The surface this binder covers on its target, a DUF4468 domain-containing protein from Sphingobacteriaceae, is made largely of loops, with exposed aromatic rings near charged side chains and open backbone. The binder, a 65-residue minibinder, lays two helices across it. None of the designs has been made or assayed, so all structures and binding effects are predictions.

Target sequence: MKKLVLIIFIAFATSCSPPSAGTLGGWDIIVFPLKEEKMESYLKQFYHQYPQFQVPTEKKYIEDYWKDAGYSFLKGKFFYIENEPSRIYYVTYVDAGFGVQHPEYTRIALRAVYKSENDRWYIKDKFSIKEQDDISEVFKNEIILRLEQLTETKSYIQK

Starting binder: MTEEEIEQKMRNASRIFQDAVRSILEIDDKKDDVESKENLLVEATQFFSAAIEILQEILEEVRKQ

Predicted starting complex, target first:
Amino acid sequence: MKKLVLIIFIAFATSCSPPSAGTLGGWDIIVFPLKEEKMESYLKQFYHQYPQFQVPTEKKYIEDYWKDAGYSFLKGKFFYIENEPSRIYYVTYVDAGFGVQHPEYTRIALRAVYKSENDRWYIKDKFSIKEQDDISEVFKNEIILRLEQLTETKSYIQK
Amino acid sequence: MTEEEIEQKMRNASRIFQDAVRSILEIDDKKDDVESKENLLVEATQFFSAAIEILQEILEEVRKQ
């Protein structure tokens, strides 16, 4: 008991900095006015219509990080962004909980971006401000707008 | 389980525990938005549960020794 409690206190005390407020990854939650079940169907259609966003077979192992790190409870999707250097965007559903009054809404959030040159996943705060803005712009223009077109809906940022 | 694997699991649990704390801290920024607060509470609960599961795996392994 005392040793375990001490280990927990040491882990908190030895953090490089105190935890700051934020969603996992640090990006905003985006809301679509449709059920998650329907969004799953549209995401299958998305990958069929836009195969360039599929993670190449030889790179699929990069997705395993999240399961191996203990995040298997997250319902994730991976989007390959072939720029130089290439990126992979990790996006998950955000669970609305059973008490939410509008079960017809899907919530998603960008959680992390994989940098091929470092072979590593990064959350928002690990990017420069310019990189953060570029990532947000790419996510909006390449993924979110296409999802809006496929679903014939408009998304919005959850406050 | 090796000693290195146990250490990695402890680091994973610590990271996930910090994610839970971050979600709780964000609740204060959502003042009058009940839906956003509920989303953050659900995520925090999931993070805490995942971290506890990892710690239970470590505890079971230590007990075998």
């Amino acid at each position: 008991m005392k040793k375990l409690v001490l280990i927990i206190f040491i882990a908190f005390a030895t953090s490089c900095s105190p935890p700051s407020a934020g969603t996992l990854g640090g990006w905003d939650i985006i809301v679509f006015p449709l059920k998650e079940e329907k969004m799953e169907s549209y995401l299958k259609q998305f990958y069929h219509q836009y195969p360039q966003f599929q993670v190449p077979t030889e790179k699929k192992y990069i997705e395993d990080y999240w399961k191996d790190a203990g995040y298997s409870f997250l319902k994730g999707k991976f989007f390959y962004i072939e720029n130089e250097p290439s990126r992979i965007y990790y996006v998950t559903y955000v669970d609305a909980g059973f008490g939410v009054q509008h079960p017809e809404y899907t919530r998603i959030a960008l959680r992390a971006v994989y940098k091929s040159e470092n072979d590593r996943w990064y959350i928002k705060d690990k990017f420069s401000i310019k990189e953060q803005d570029d990532i947000s712009e790419v996510f909006k223009n390449e993924i979110i707008l296409r999802l809006e077109q496929l679903t014939e809906t408009k998304s919005y940022i959850q406050k | 389980m090796t000693e290195e694997e146990i250490e990695q699991k402890m680091r994973n649990a610590s990271r996930i525990f910090q994610d839970a704390v971050r979600s709780i801290l964000e609740i204060d920024d959502k003042k009058d938005d009940v839906e956003s607060k509920e989303n953050l509470l659900v995520e925090a609960t999931q993070f805490f549960s995942a971290a506890i599961e990892i710690l239970q795996e470590i505890l079971e392994e230590v007990r075998k020794q």

Each mutant is built on the best design so far, the parent, and compared with it. Mutations are always in the binder and come in pairs, so neither can take sole credit or blame.

Problem: Binder E26 rests against target A21 and G22, hydrogen-bonding to the latter's backbone, while binder I54 grazes target G70. In what direction, if any, would E26D+I54W move binding?

Solution: Downward, by prediction, and no reliable pose emerges. The shorter aspartate may not reach the backbone, and tryptophan may crowd the loop.

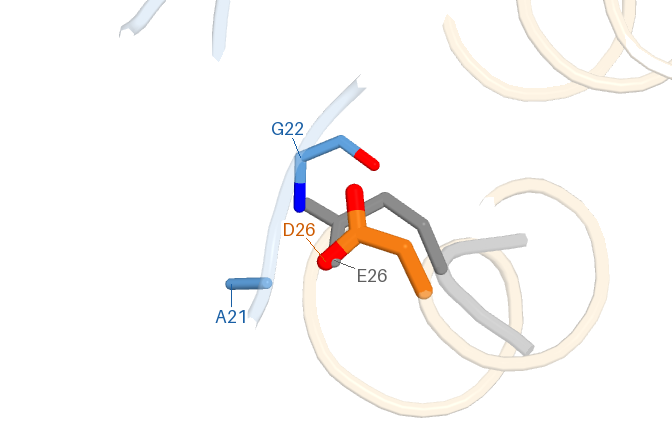
E26D beside target A21 and G22, with the old side chain gray, the new one orange and target residues blue. In every panel, a dashed line is a polar contact in that particular model; the discussion ignores those that don't recur across predictions.

Problem: Binder R15 brushes target Y65, A69 and Y71, and binder Q46 lies against target F73 and hydrogen-bonds to D95. Should R15M+Q46L be avoided?

Solution: Yes, predicted binding drops, and the binder's placement becomes uncertain. Leucine cannot replace glutamine's hydrogen bond, which may contribute.

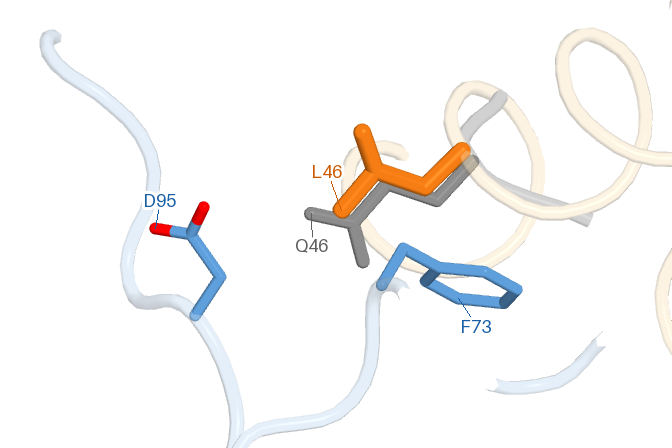
Q46L, overlaid on the parent's pose, near target F73 and D95.

Problem: Binder D19 touches and hydrogen-bonds to target Y71, while binder D29 skims target A21. Does D19A+D29I hold the target more firmly than the parent does?

Solution: No, less firmly in the model, with no clear docking position. Alanine lacks a carboxylate to accept the tyrosine's hydrogen bond, a plausible cost.

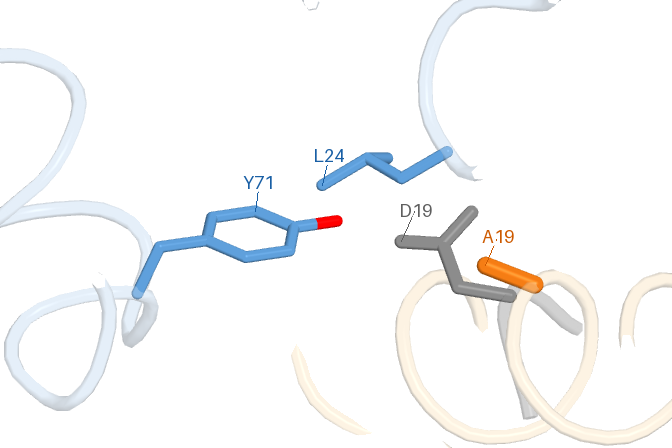
D19A, overlaid on the parent's pose, near target L24 and Y71.

Problem: Binder L25 sits against target P19 and A21, and binder E43 forms a salt bridge with target R111. What does L25F+E43S do to engagement?

Solution: Weaker engagement is predicted, without a dependable pose. Serine is uncharged, so losing the salt bridge is a likely factor.

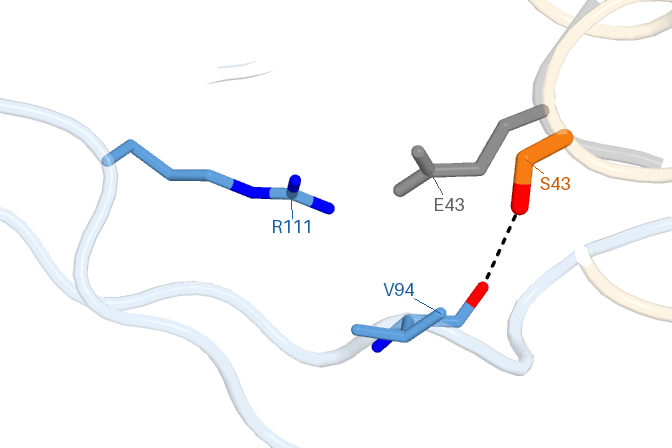
E43S near target V94 and R111.

Problem: Binder Q18 has no lasting target contact, and binder S23 only grazes target G22. Would swapping the parent for Q18T+S23F improve binding?

Solution: Yes, a predicted improvement, and this mutant becomes the parent. Binder F23 settles on target G25, and binder T18 brushes target S17 and T23. Glycine leaves backbone exposed, which may suit a flat ring. The pose shifts: binder N12 and I16 gain target G70 and F73 respectively, and binder R15 hydrogen-bonds to target A69's backbone. Binder V21 and L25 leave target P19, and binder R22 loses its backbone bond to target G22.

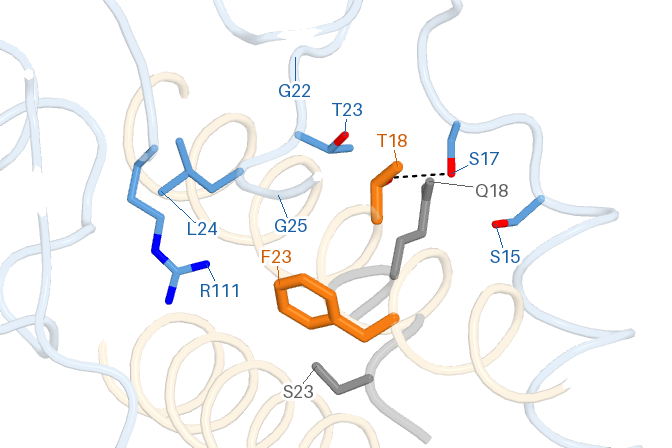
Q18T+S23F among target S17, G22, T23 and G25.

Problem: Binder N12 hydrogen-bonds to target D68's backbone and nestles against A69 and G70, while binder S36 bonds to target K159's backbone. Does N12T+S36Q favour binding or disfavour it?

Solution: It strongly disfavours predicted binding, leaving the pose unresolved. Backbone hydrogen bonds demand precise reach, so threonine may be too short or glutamine too long.

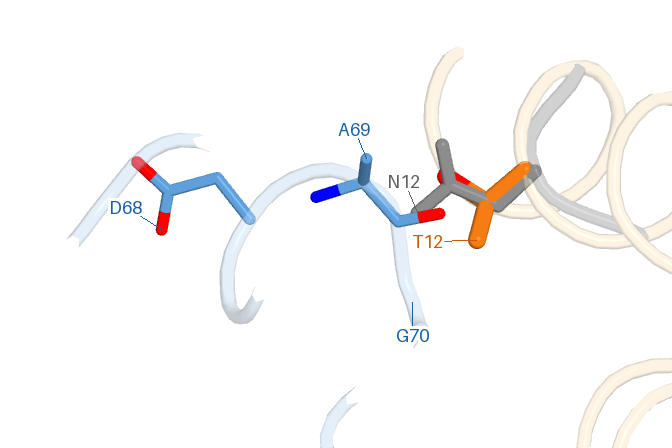
N12T, overlaid on the parent's pose, near target D68, A69 and G70.

Problem: Binder E43 touches target V94 and pairs with R111, and binder Q46 leans on target F73. Which way, if any, would E43R+Q46F move binding?

Solution: Sharply downward, by prediction, with no trustworthy placement. Arginine probably repels target R111, and phenylalanine may not fit where flexible glutamine does.

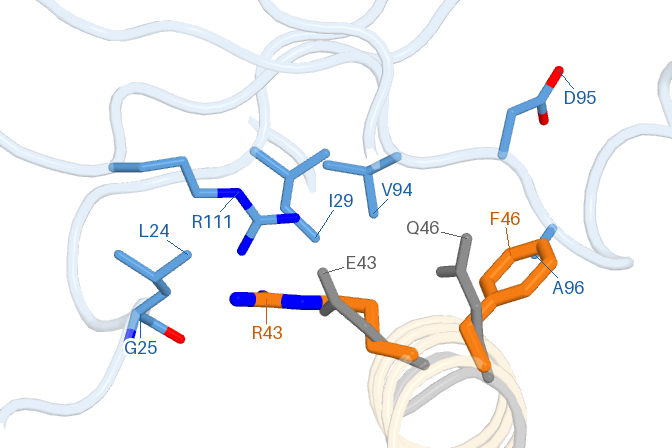
E43R+Q46F, overlaid on the parent's pose, near target V94, D95 and R111.

Problem: Binder D19 touches target T23 and hydrogen-bonds to Y71 and the L24 backbone. Binder R22 hydrogen-bonds to target T23 and forms a salt bridge with D125. Should D19R+R22N be avoided?

Solution: Yes, computed binding drops. Binder R19 merely rests on target L24, and binder N22 has no stable partner. The pose shifts and adds packing elsewhere, apparently too little to replace the polar network.

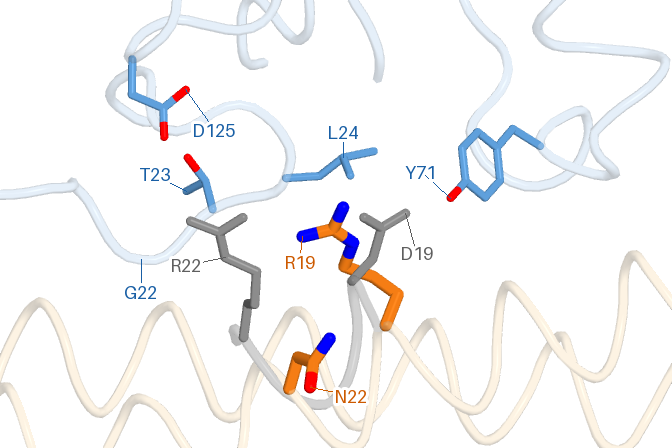
D19R+R22N near target T23, L24, Y71 and D125.

Problem: Binder F23 covers target G25, and binder A50 meets target F73. Is the target bound more firmly with F23Y+A50P?

Solution: No, far less firmly in the model, which finds no convincing pose. Proline probably disrupts the second helix, though tyrosine's hydroxyl could also fit poorly.

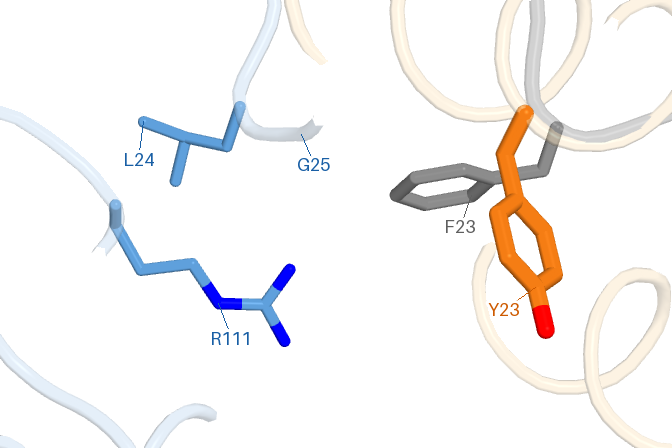
F23Y, overlaid on the parent's pose, near target L24, G25 and R111.

Problem: Binder V21 makes no consistent target contact, while binder A50 adjoins target F73. What follows for engagement from V21W+A50I?

Solution: Weaker engagement is expected. Binder W21 finds no partner, binder I50 still meets target F73, and binder E35 loses target Q158. Branched isoleucine may be too bulky beside the ring, though the contacts do not establish this.

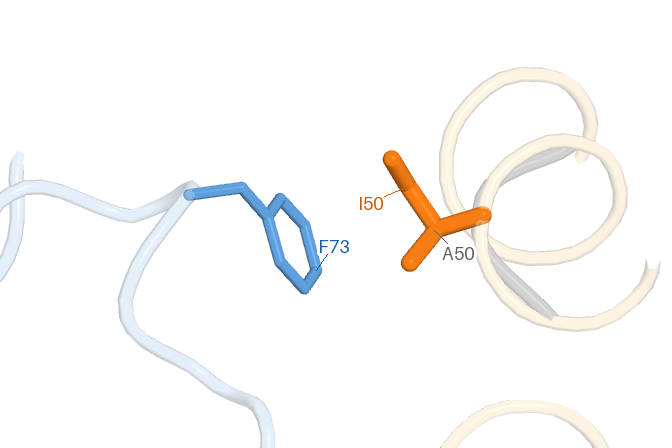
A50I beside target F73, with the parent overlaid on the mutant's pose.

Problem: Binder N12 holds the target's D68 backbone, A69 and G70, while binder V21 remains unengaged. Would N12V+V21Y improve on the parent?

Solution: No, it is a large predicted setback, with docking left uncertain. Valine cannot make asparagine's side-chain hydrogen bond and suits helices poorly, and either could matter.

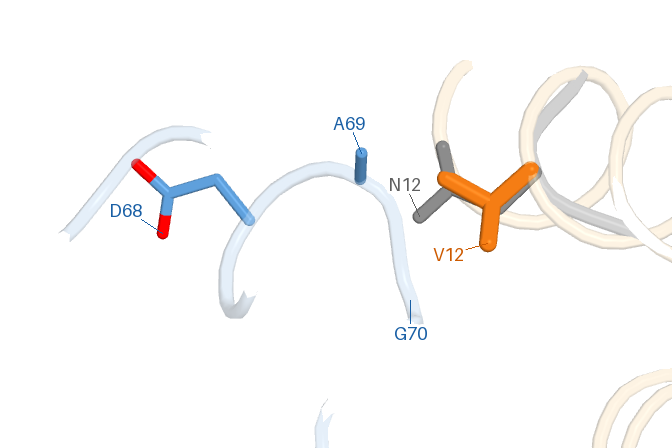
N12V, overlaid on the parent's pose, near target D68, A69 and G70.

Problem: Binder L25 lacks a regular target partner, and binder E38 hydrogen-bonds to target Q101. Does L25I+E38D favour binding or disfavour it?

Solution: Neither, the prediction suggests, so the parent stays. Binder I25 remains free, and binder D38 trades the bond for contact with target G97. Binder N39 bonds to that glycine's backbone and binder M10 reaches target F12, perhaps compensating.

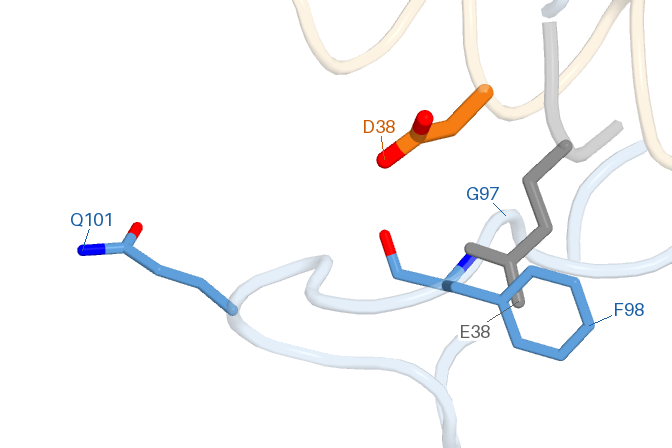
E38D near target G97, F98 and Q101.

Problem: Binder I16 tucks against target G70, Y71 and F73, and binder loop residue K30 skims target K159. In what direction would I16T+K30V move binding, if any?

Solution: Steeply downward in the model, with no settled pose. Smaller, polar threonine probably covers this aromatic patch poorly.

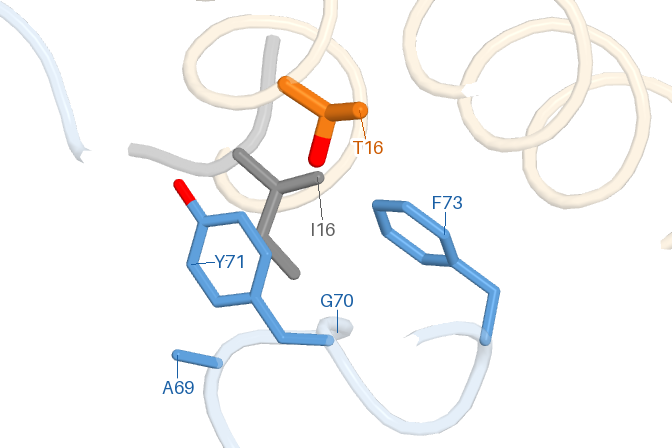
I16T near target G70, Y71 and F73.

Problem: Binder N12 bonds to target D68's backbone and touches A69 and G70, while binder E35 rests on target Q158. Should N12H+E35T be avoided?

Solution: Yes, predicted binding drops greatly. Yet binder H12 keeps asparagine's contacts, and binder T35 bonds to target K159's backbone. The pose shifts and binder I16 loses target G70, perhaps displaced by the larger histidine, but the contacts hardly explain so large a loss.

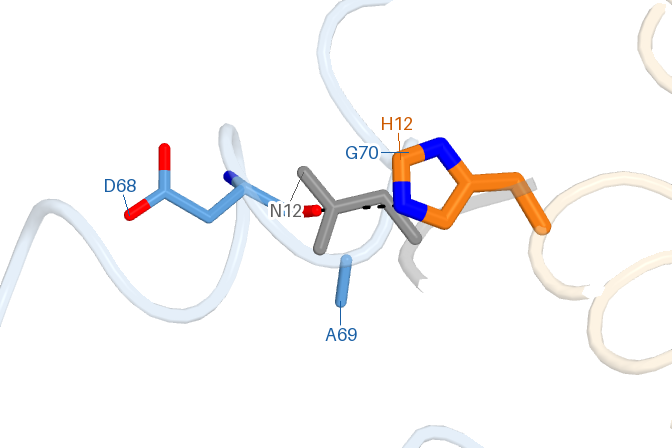
N12H near target D68, A69 and G70.

Problem: Binder R15 hydrogen-bonds to target A69's backbone and lies along Y71, while binder V21 has no steady partner. Does R15Y+V21F grip the target more firmly?

Solution: No, less firmly, as computed. Binder Y15 only grazes target Y71, and binder F21 adds no contact. A rigid ring probably cannot copy arginine's reach to the backbone.

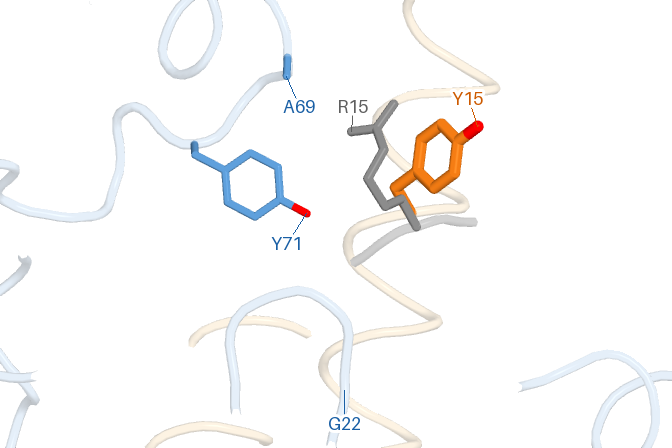
R15Y near target G22, A69 and Y71.

Problem: Binder T45 has no lasting target contact, and binder A50 sits against target F73. How does T45I+A50G affect engagement?

Solution: Much stronger engagement is predicted, making this the new parent. Binder I45 presses against target A96 and F98, plausibly burying nonpolar surface, while binder G50 just brushes target F73 and may let the helix settle. In the shifted pose, binder R15 hydrogen-bonds to target Y71, and binder L25 and N39 meet target L6 and I29 respectively. Binder R22 loses its salt bridge to target D125.

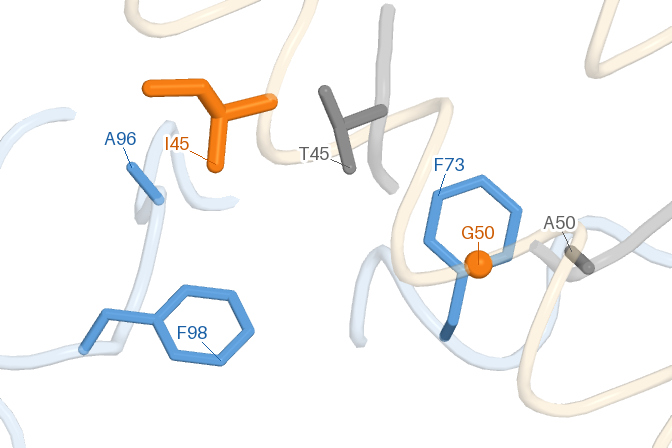
T45I+A50G near target F73, A96 and F98.

Problem: Binder S14 lightly touches target A13, and binder I16 fits against target G70, Y71 and F73. Would replacing the parent with S14K+I16M be an improvement?

Solution: No, it is a large computed setback. Binder K14 finds no partner. Binder M16 keeps all three contacts, but binder N12 and I54 lose target G70, and binder L25 loses target L6. Isoleucine's shape may help seat the helix, or lysine may disturb it.

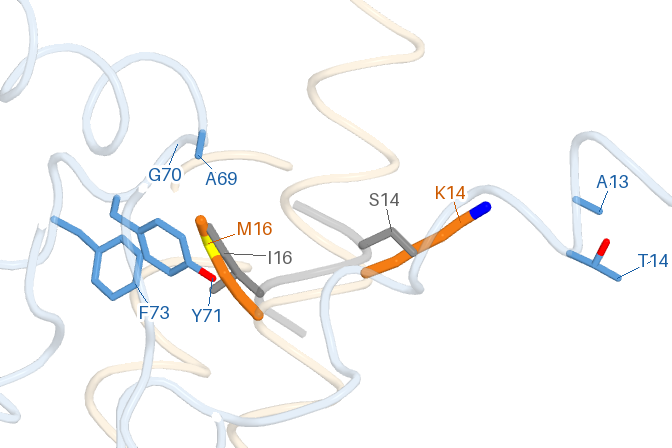
S14K+I16M near target A13, G70, Y71 and F73.

The best design overall carries Q18T+S23F+T45I+A50G and is predicted to bind far better than the start, with a confidently modelled interface.

Final binder: MTEEEIEQKMRNASRIFTDAVRFILEIDDKKDDVESKENLLVEAIQFFSGAIEILQEILEEVRKQ

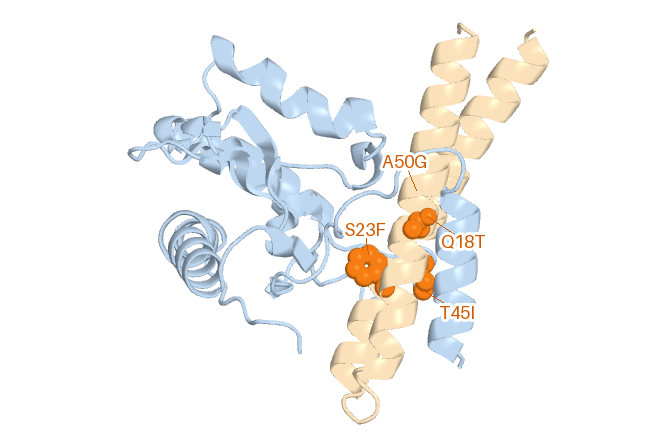
The final complex, with the target pale blue, the binder pale orange and side chains that differ from the start as orange spheres.

The predictions favour well-fitted nonpolar side chains: binder I16 and F47 (the latter never varied) on target Y71 and F73, binder F23 over target G25, and binder I45 against target A96 and F98. Binder F23 shares its credit with T18, and I45 with the tiny G50.

They also favour keeping the polar anchors: binder N12 and R15 on the backbone of target D68 and A69, acidic binder D19 and E43 facing target Y71 and R111 respectively, and binder Q46 reaching target Y93's backbone. Although paired mutations blur the blame, they argue against reversing those acidic charges, replacing binder N12 or I16, adding aromatic bulk at binder position 21, or putting proline or isoleucine at position 50.